The target is glutathione S-transferase from fireflies (Lampyridae).

Target sequence: MAPKLYMKYMSPPCRAVLTVARAIDLELEIIEVDDAFMRGPDILKLNPQHTIPILEDEDFILWESHAINAYLIGKYAKDDALYPSDLQQRAVIDQRMHFESGVLFPRFLDAFMPIIMGLTTQITDKCFERLDEACEFLNAFLEDRTWLAGEDVTVADASMLCTMTAIEMAIPIDSEKFPRLADWLQRGKELDFFTAVNEEILARMGEFIKKKLGM

Starting binder sequence: SEELRRLFEDYKEKYGRWKRGPFTLTPEEQAEAHREFEEARKRLTAVMDEDQLKFAKDFGIEL

A model of the two together, with the target as the first chain:
């Protein structure tokens, strides 16, 4: 039985799970949730935080995209290339995933929620400064590294790419200020498993942003 | 715009109370929190642009 994923396609953490599933050649049963599910009692039966994505693998229920991705790689991947079991390599990958969920994604939400809600068409100076600092950190992580955690792509890159491709829709990454981050982003968007999941979704998001924000 | 901002802040407050409800509220209080959230949500969505509302929902915002 294919694992079930409760999700929405434009949500960066949902795209992170779709991206990893594609990278490990895992077929998921997609349950694209509607507003009634998100606001109703059924989601609470699965996840008391009522967030998406939610994975249902037979009777095992799990939320948090990084936890889901670690679980899927561990159970379903042919090897551990995306999440190596070497203690120090895995620790750095975990460090990058904690940065995404603890620093990057929250700063993205703070900056973009008002835009998503139609309250403004511009990022405030404070929100921009915090995202700019996060980009500076990402650029530093890539010093002497091909990918965020080392020489090979990992689950950390898959997750970070999904959030960064949302951010860049409204805040183009300055390749002179952040050359390593800009290069990483370009290379990441060309990965087959990223393109297969994200290209159409990002095109639709970009069309909306251009239409509503005059970009 | 000032009305939209005020309705959004009210929505956020009610959403937060409802979201934390299973951990902090009795069943009766949870039902009240849900009703208050739904009222705030309906008032907010009534003044939002249709295309903007669709985009927010597609992004996963509980509207």
């Amino acid at each position: 039985m294919a694992p079930k994923l409760y999700m929405k396609y434009m949500s960066p953490p949902c795209r992170a799970v779709l991206t990893v599933a594609r990278a490990i050649d895992l077929e998921l049963e997609i349950i694209e949730v509607d507003d009634a599910f998100m606001r109703g009692p059924d989601i609470l039966k699965l996840n008391p935080q009522h967030t998406i994505p939610i994975l249902e693998d037979e009777d095992f229920i799990l939320w948090e995209s990084h936890a889901i991705n670690a679980y899927l790689i561990g159970k379903y991947a042919k090897d551990d290339a995306l999440y190596p079991s070497d203690l120090q390599q895995r620790a750095v990958i975990d460090q990058r995933m904690h940065f995404e969920s603890g620093v990057l994604f929250p700063r993205f939400l703070d900056a973009f929620m008002p835009i998503i809600m139609g309250l403004t068409t511009q990022i405030t100076d404070k929100c921009f400064e915090r995202l700019d600092e996060a980009c500076e950190f990402l650029n530093a992580f890539l010093e002497d590294r091909t990918w965020l955690a080392g020489e090979d792509v990992t689950v950390a890159d898959a997750s970070m790419l999904c959030t960064m491709t949302a951010i860049e829709m409204a805040i183009p990454i300055d390749s002179e200020k952040f050359p390593r981050l800009a290069d990483w982003l370009q290379r990441g968007k060309e990965l087959d498993f990223f393109t297969a999941v994200n290209e159409e979704i990002l095109a639709r998001m970009g069309e909306f942003i251009k239409k509503k924000l005059g970009m | 715009s000032e009305e939209l901002r005020r309705l959004f802040e009210d929505y956020k407050e009610k959403y937060g109370r409802w979201k934390r409800g299973p951990f902090t509220l009795t069943p009766e209080e949870q039902a009240e929190a849900h009703r208050e959230f739904e009222e705030a949500r309906k008032r907010l969505t009534a003044v939002m642009d249709e295309d903007q509302l669709k985009f927010a929902k597609d992004f996963g915002i509980e509207l």

Every structure and every effect described here comes from a computational prediction, with no experiment to confirm it.

## Mutant 1: D58L

Q: Is D58L likely to make the binder stickier toward the target?

A: No, likely far less sticky. D58, in the binder's third helix, only grazes the target's K8 and M10, yet with leucine there the binder cannot be placed with confidence. Such light contacts do not explain so large a loss, though a negative charge may suit the surroundings of that lysine.

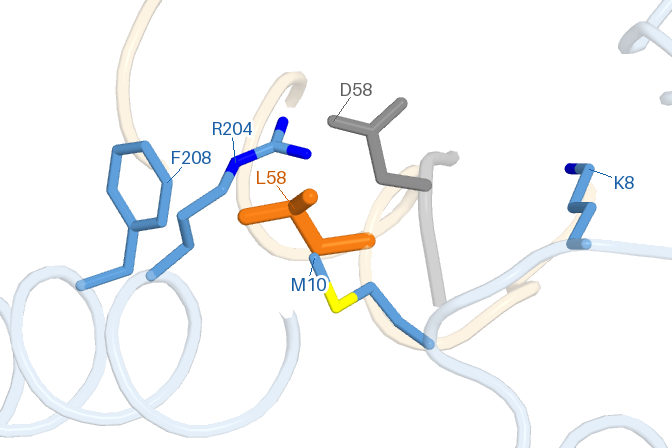
D58L near target K8, M10, R204 and F208, with the old side chain in gray, the new one in orange and target residues in blue. Only one of the repeated predictions is pictured each time, with dashes for its possible hydrogen bonds; a bond that most other predictions lack is treated as absent in the text.

## Mutant 2: E62R

Q: Would E62R tighten or loosen the predicted grip on the target?

A: Neither, likely, and the mutation is not kept. E62, in the binder's tail, rests against target M38 and hydrogen-bonds to target H50. Arginine lies against both and bonds to the H50 backbone, while binder L63 loses its backbone hydrogen bond to target R39. The gains and losses may cancel.

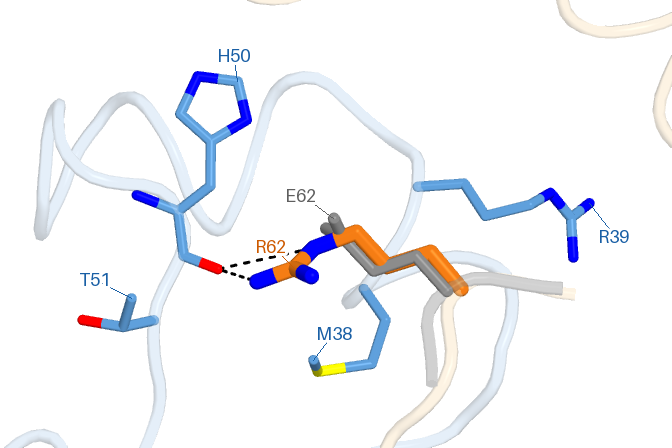
E62R with target M38, R39, H50 and T51.

## Mutant 3: E38F

Q: Weaker or stronger: the binder with E38F?

A: Weaker, by prediction. E38, in the binder's second helix, forms a salt bridge with target R39. Phenylalanine has no charge to offer the arginine, which probably accounts for the loss, although the mutant yields no reliable structure to check.

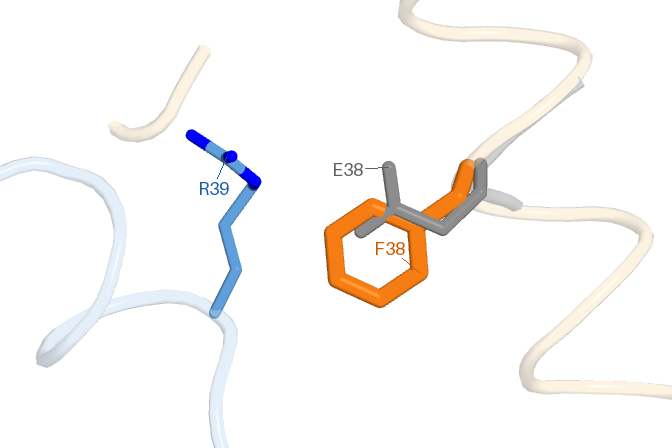
E38F laid onto the earlier design's pose, beside target R39.

## Mutant 4: R41K

Q: What is the net effect on binding when the running best takes on R41K?

A: A predicted net loss. R41, also in the binder's second helix, presses against target R39 despite their like charges. Lysine may keep the repulsion while giving up arginine's flat packing surface, but how this mutant sits on the target is uncertain.

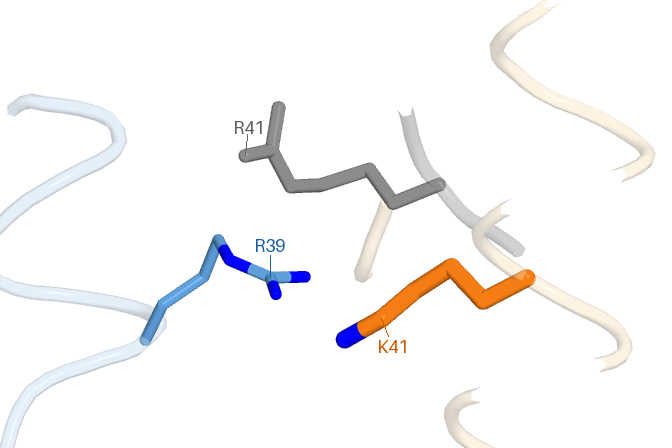
R41K next to target R39.

## Mutant 5: G60L

Q: Is G60L likely to make the binder stickier?

A: No, likely less sticky. G60 follows the binder's third helix and just brushes target K8 and M38. No dependable arrangement emerges with leucine. Perhaps there is too little room, or the turn needs a backbone shape that glycine adopts more easily.

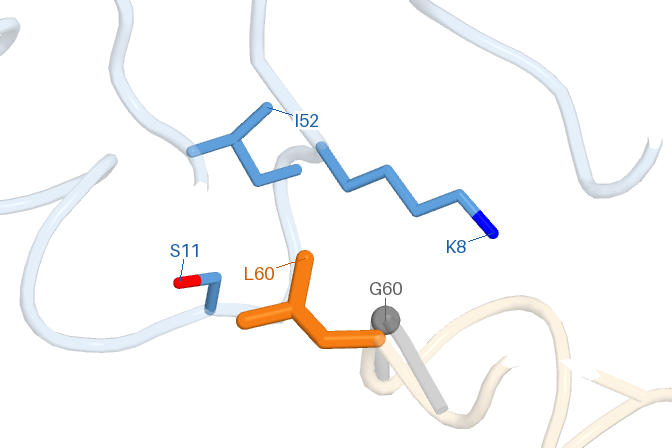
G60L with target K8, S11 and I52.

## Mutant 6: Q52N

Q: Would Q52N tighten or loosen the modelled grip?

A: Tighten it greatly, and this mutant becomes the running best. Q52, in the binder's third helix, hydrogen-bonds to the backbone of target I115 and I116 and touches M117 and G118. Asparagine keeps those bonds, nestles against target I116, M117 and K212, and adds a hydrogen bond to K212. Binder F59 also reaches target L109. The shorter amide seems to let the helix settle more snugly.

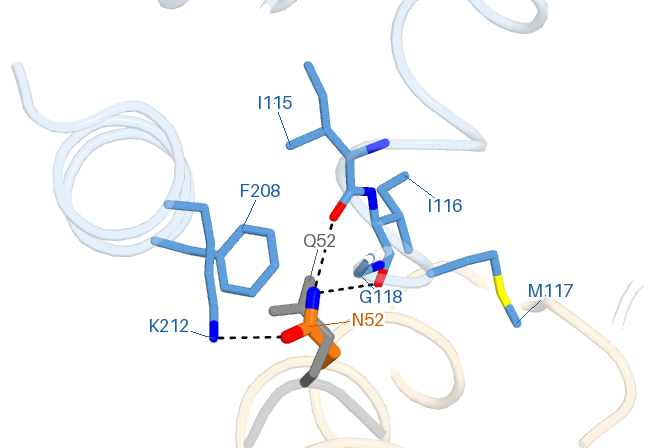
Q52N among target I115 to G118, F208 and K212.

## Mutant 7: K57D

Q: Weaker or stronger: the running best with K57D?

A: Much weaker, the prediction says. K57, in the binder's third helix, forms a salt bridge with target D35. Aspartate keeps the backbone hydrogen bond to target K8 and gains a salt bridge to it, but puts negative charge beside D35. That repulsion plausibly outweighs the new pairing. Binder D49, N52 and F59 lose contacts too.

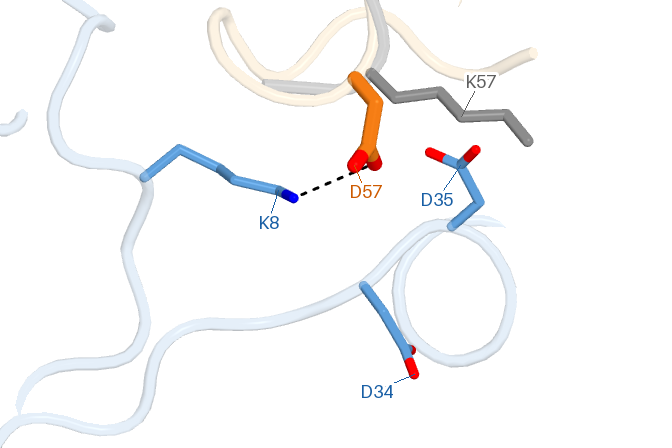
K57D with target K8, D34 and D35.

## Mutant 8: D51N

Q: What is the net effect on binding of D51N?

A: A large computed loss. D51, early in the binder's third helix, pairs its charge with target K211, whereas asparagine merely skims target F208. Binder D49 loses its salt bridge to target K212, and binder N52 its bonds to the target backbone. Since the side chain hardly changes size, the charge is probably what holds this stretch in place.

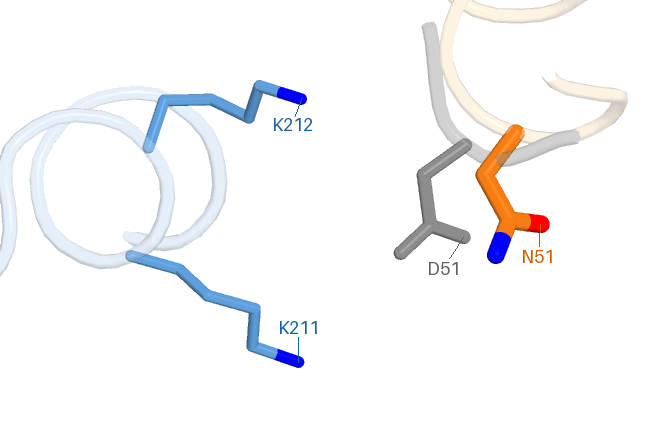
D51N beside target K211 and K212.

## Mutant 9: M48N

Q: Is M48N likely to make the binder stickier toward the target?

A: No, likely much less sticky. M48, in the loop before the binder's third helix, lies against target M117. Asparagine swaps this nonpolar contact for a hydrogen bond to the M117 backbone. Binder F8 and F59 gain contacts, but binder N52 lets go of the backbone of target I115 and I116, which may be the greater cost.

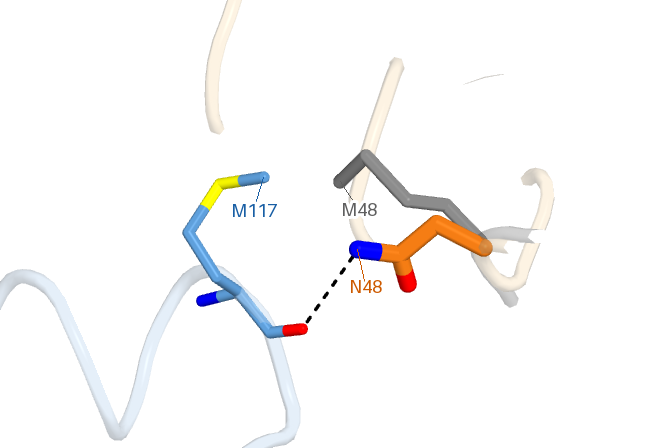
M48N next to target M117.

## Mutant 10: E62A

Q: Would E62A tighten or loosen the expected grip?

A: Tighten it, and E62A joins Q52N in the running best. Before the change, this tail glutamate only leans on target M38. Alanine touches both M38 and R39, and binder W18 reaches target G40, although the backbone bond from binder L63 to R39 goes. A small side chain may fit here without the cost of shielding an unpaired charge from water.

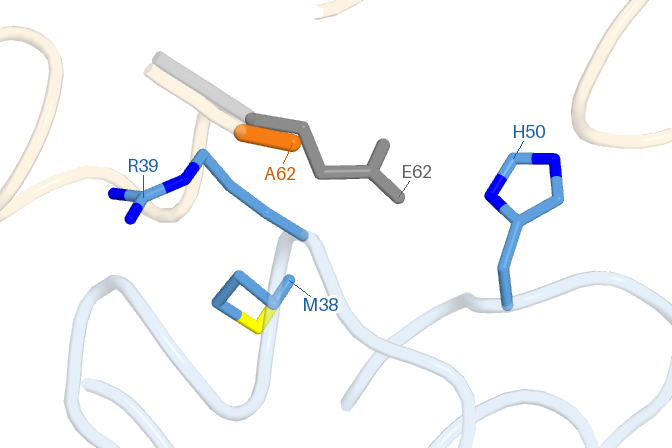
E62A with target M38, R39 and H50.

## Mutant 11: R41V

Q: Weaker or stronger: the binder with R41V?

A: Stronger, as modelled, so R41V is carried forward too. Valine keeps the contact with target R39 without bringing a positive charge to it. Binder L63 regains its backbone bond to R39, while binder K57 loses its own to target K8. Relief of repulsion is the likely reason, since lysine, still positive, did not help.

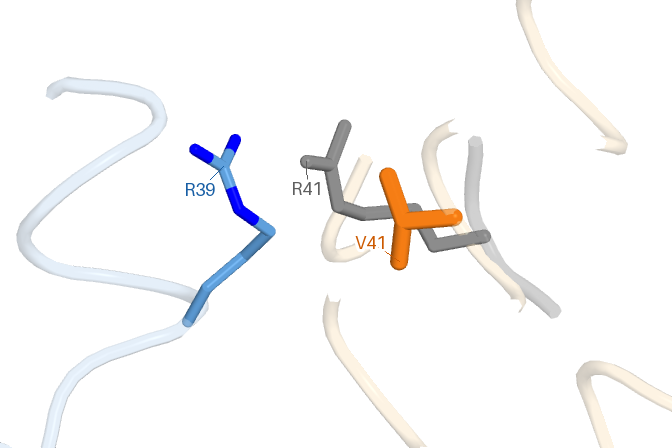
R41V beside target R39.

## Mutant 12: N52T

Q: What is the net effect on binding when the running best is given N52T?

A: A large predicted loss. Threonine still touches target M117 and hydrogen-bonds to target K212, but gives up the bonds to the I115 and I116 backbone and the contact with F208. Farther off, binder Y15 parts from target H50. A short, branched hydroxyl side chain apparently cannot span what the amide does.

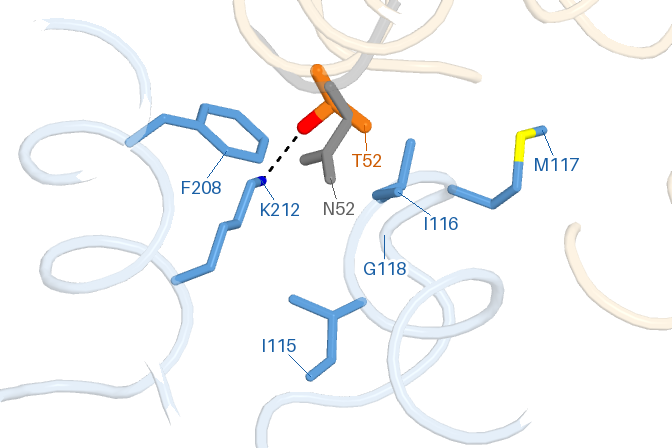
N52T among target I115 to G118, F208 and K212.

## Mutant 13: V41I

Q: Is V41I likely to make the binder stickier?

A: No, likely about unchanged, so valine stays. Either side chain rests on target R39, and no other contact changes. Once this position is nonpolar, an extra carbon seems to add little.

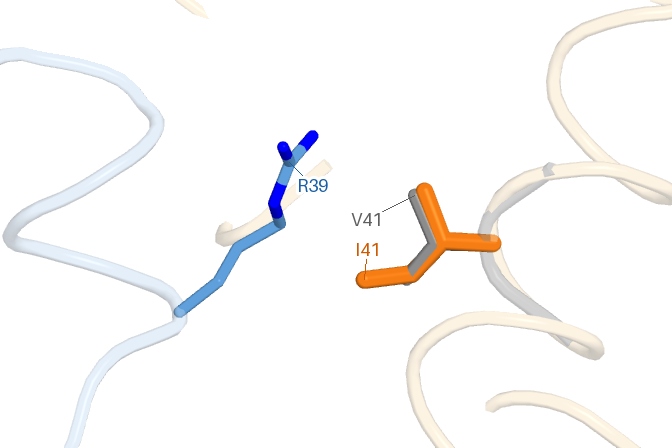
V41I beside target R39.

## Mutant 14: N52Q

Q: Would N52Q, a return to the starting residue, tighten or loosen the predicted grip?

A: Loosen it sharply. Glutamine still bonds to the backbone of target I115 and I116, but loses the hydrogen bond to K212 and the contact with F208. Binder I61 gains contacts, while binder F59 leaves target L109 and binder Y15 leaves target H50. The length of the amide side chain appears to matter along with its chemistry.

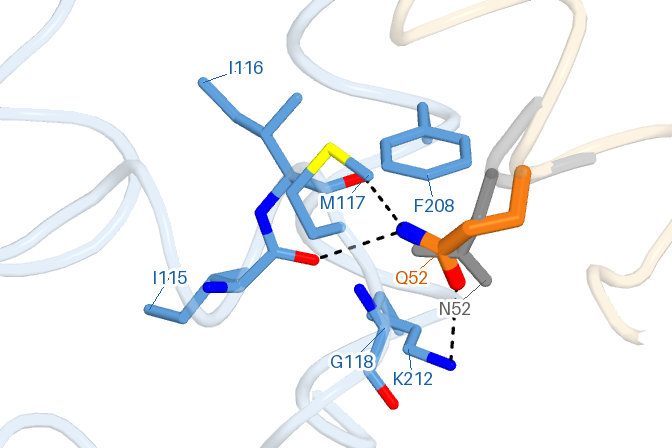
N52Q among target I115 to G118, F208 and K212.

## Mutant 15: H34D

Q: Weaker or stronger: the binder with H34D?

A: Weaker, by computation. H34, in the binder's second helix, hydrogen-bonds to the backbone of target R39, whereas aspartate finds no lasting partner. Binder L44 picks up target M117, but binder Y15 and W18 no longer rest on target H50. Histidine may supply a reach, or a hydrogen-bond donor, that aspartate lacks.

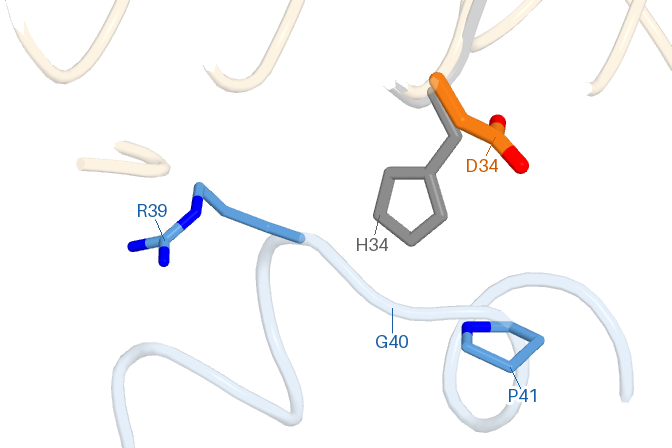
H34D with target R39, G40 and P41.

## Mutant 16: D51Y

Q: What is the net effect on binding of D51Y?

A: A large modelled loss. Tyrosine lies against target F208 and K211 but cannot keep the salt bridge to K211. Binder K19 and I61 gain contacts, while binder L4 and Y15 lose some. As with D51N, the missing charge is the probable cause, and added bulk does not seem to replace it.

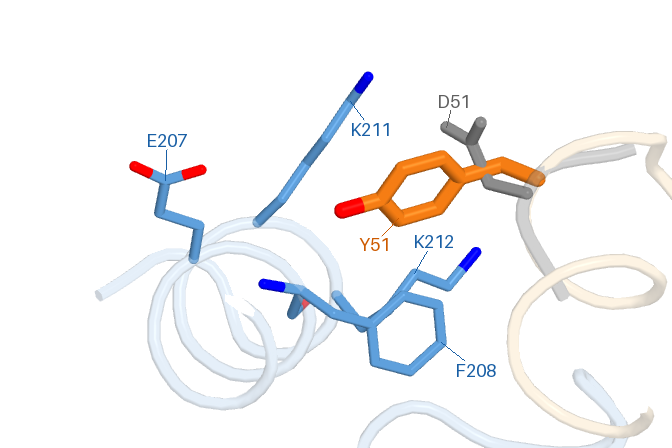
D51Y with target E207, F208, K211 and K212.

## Mutant 17: N52S

Q: Is N52S likely to make the binder stickier toward the target?

A: No, likely less sticky. Serine keeps only the hydrogen bond to target K212, and binder Y15 and W18 come away from target H50. Like threonine, it seems too short to bond to the target backbone as well. The contacts do not explain why it costs less than threonine.

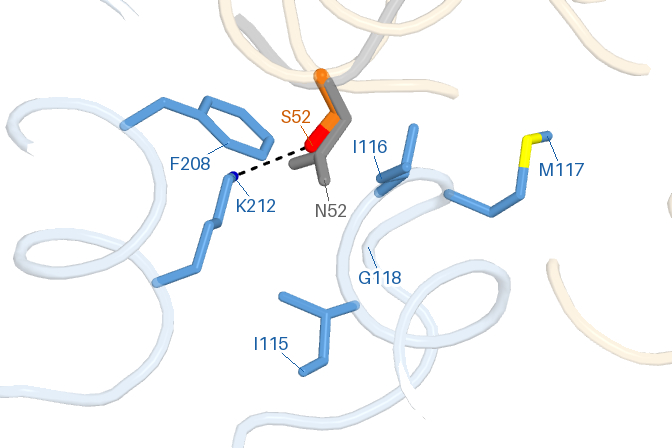
N52S among target I115 to G118, F208 and K212.

## What the target wants

The best design overall carries Q52N, E62A and R41V, and is predicted to bind far better than the starting binder.

Final sequence: SEELRRLFEDYKEKYGRWKRGPFTLTPEEQAEAHREFEEAVKRLTAVMDEDNLKFAKDFGIAL

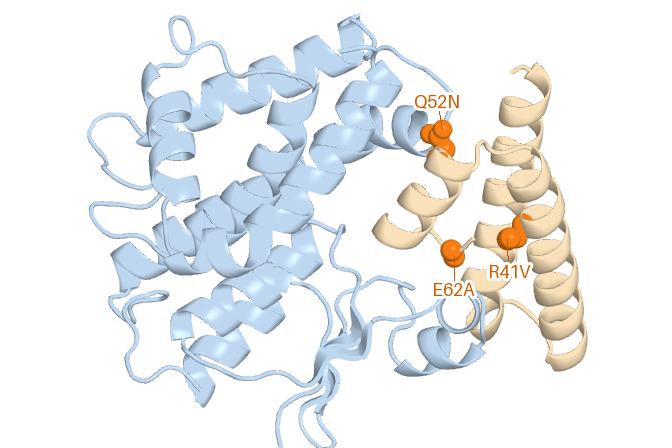
The whole final complex, with the target in pale blue, the binder in pale orange and the side chains of V41, N52 and A62 as orange spheres.

Above all, the predictions favor asparagine at binder position 52, where it links the backbone of target I115 and I116 to K212. Glutamine, threonine and serine each make only part of that link. Around it they favor complementary charges, with binder D51 facing target K211 and binder K57 facing target D35. They also favor keeping binder D58, which pairs with target R204 in the final model, and binder M48 against target M117.

Near target R39, the predictions favor glutamate at binder position 38, histidine at 34, valine or isoleucine at 41, and alanine at 62. Binder F55 and F59 cover a nonpolar patch around target M10 and I116, and binder Y15 and W18 meet target H50, although no mutant tests these aromatic residues directly.

The changes to avoid, on these predictions, are removing a salt-bridging charge, setting like charges side by side, replacing binder M48 with a short polar residue, and putting a bulky side chain in place of binder G60.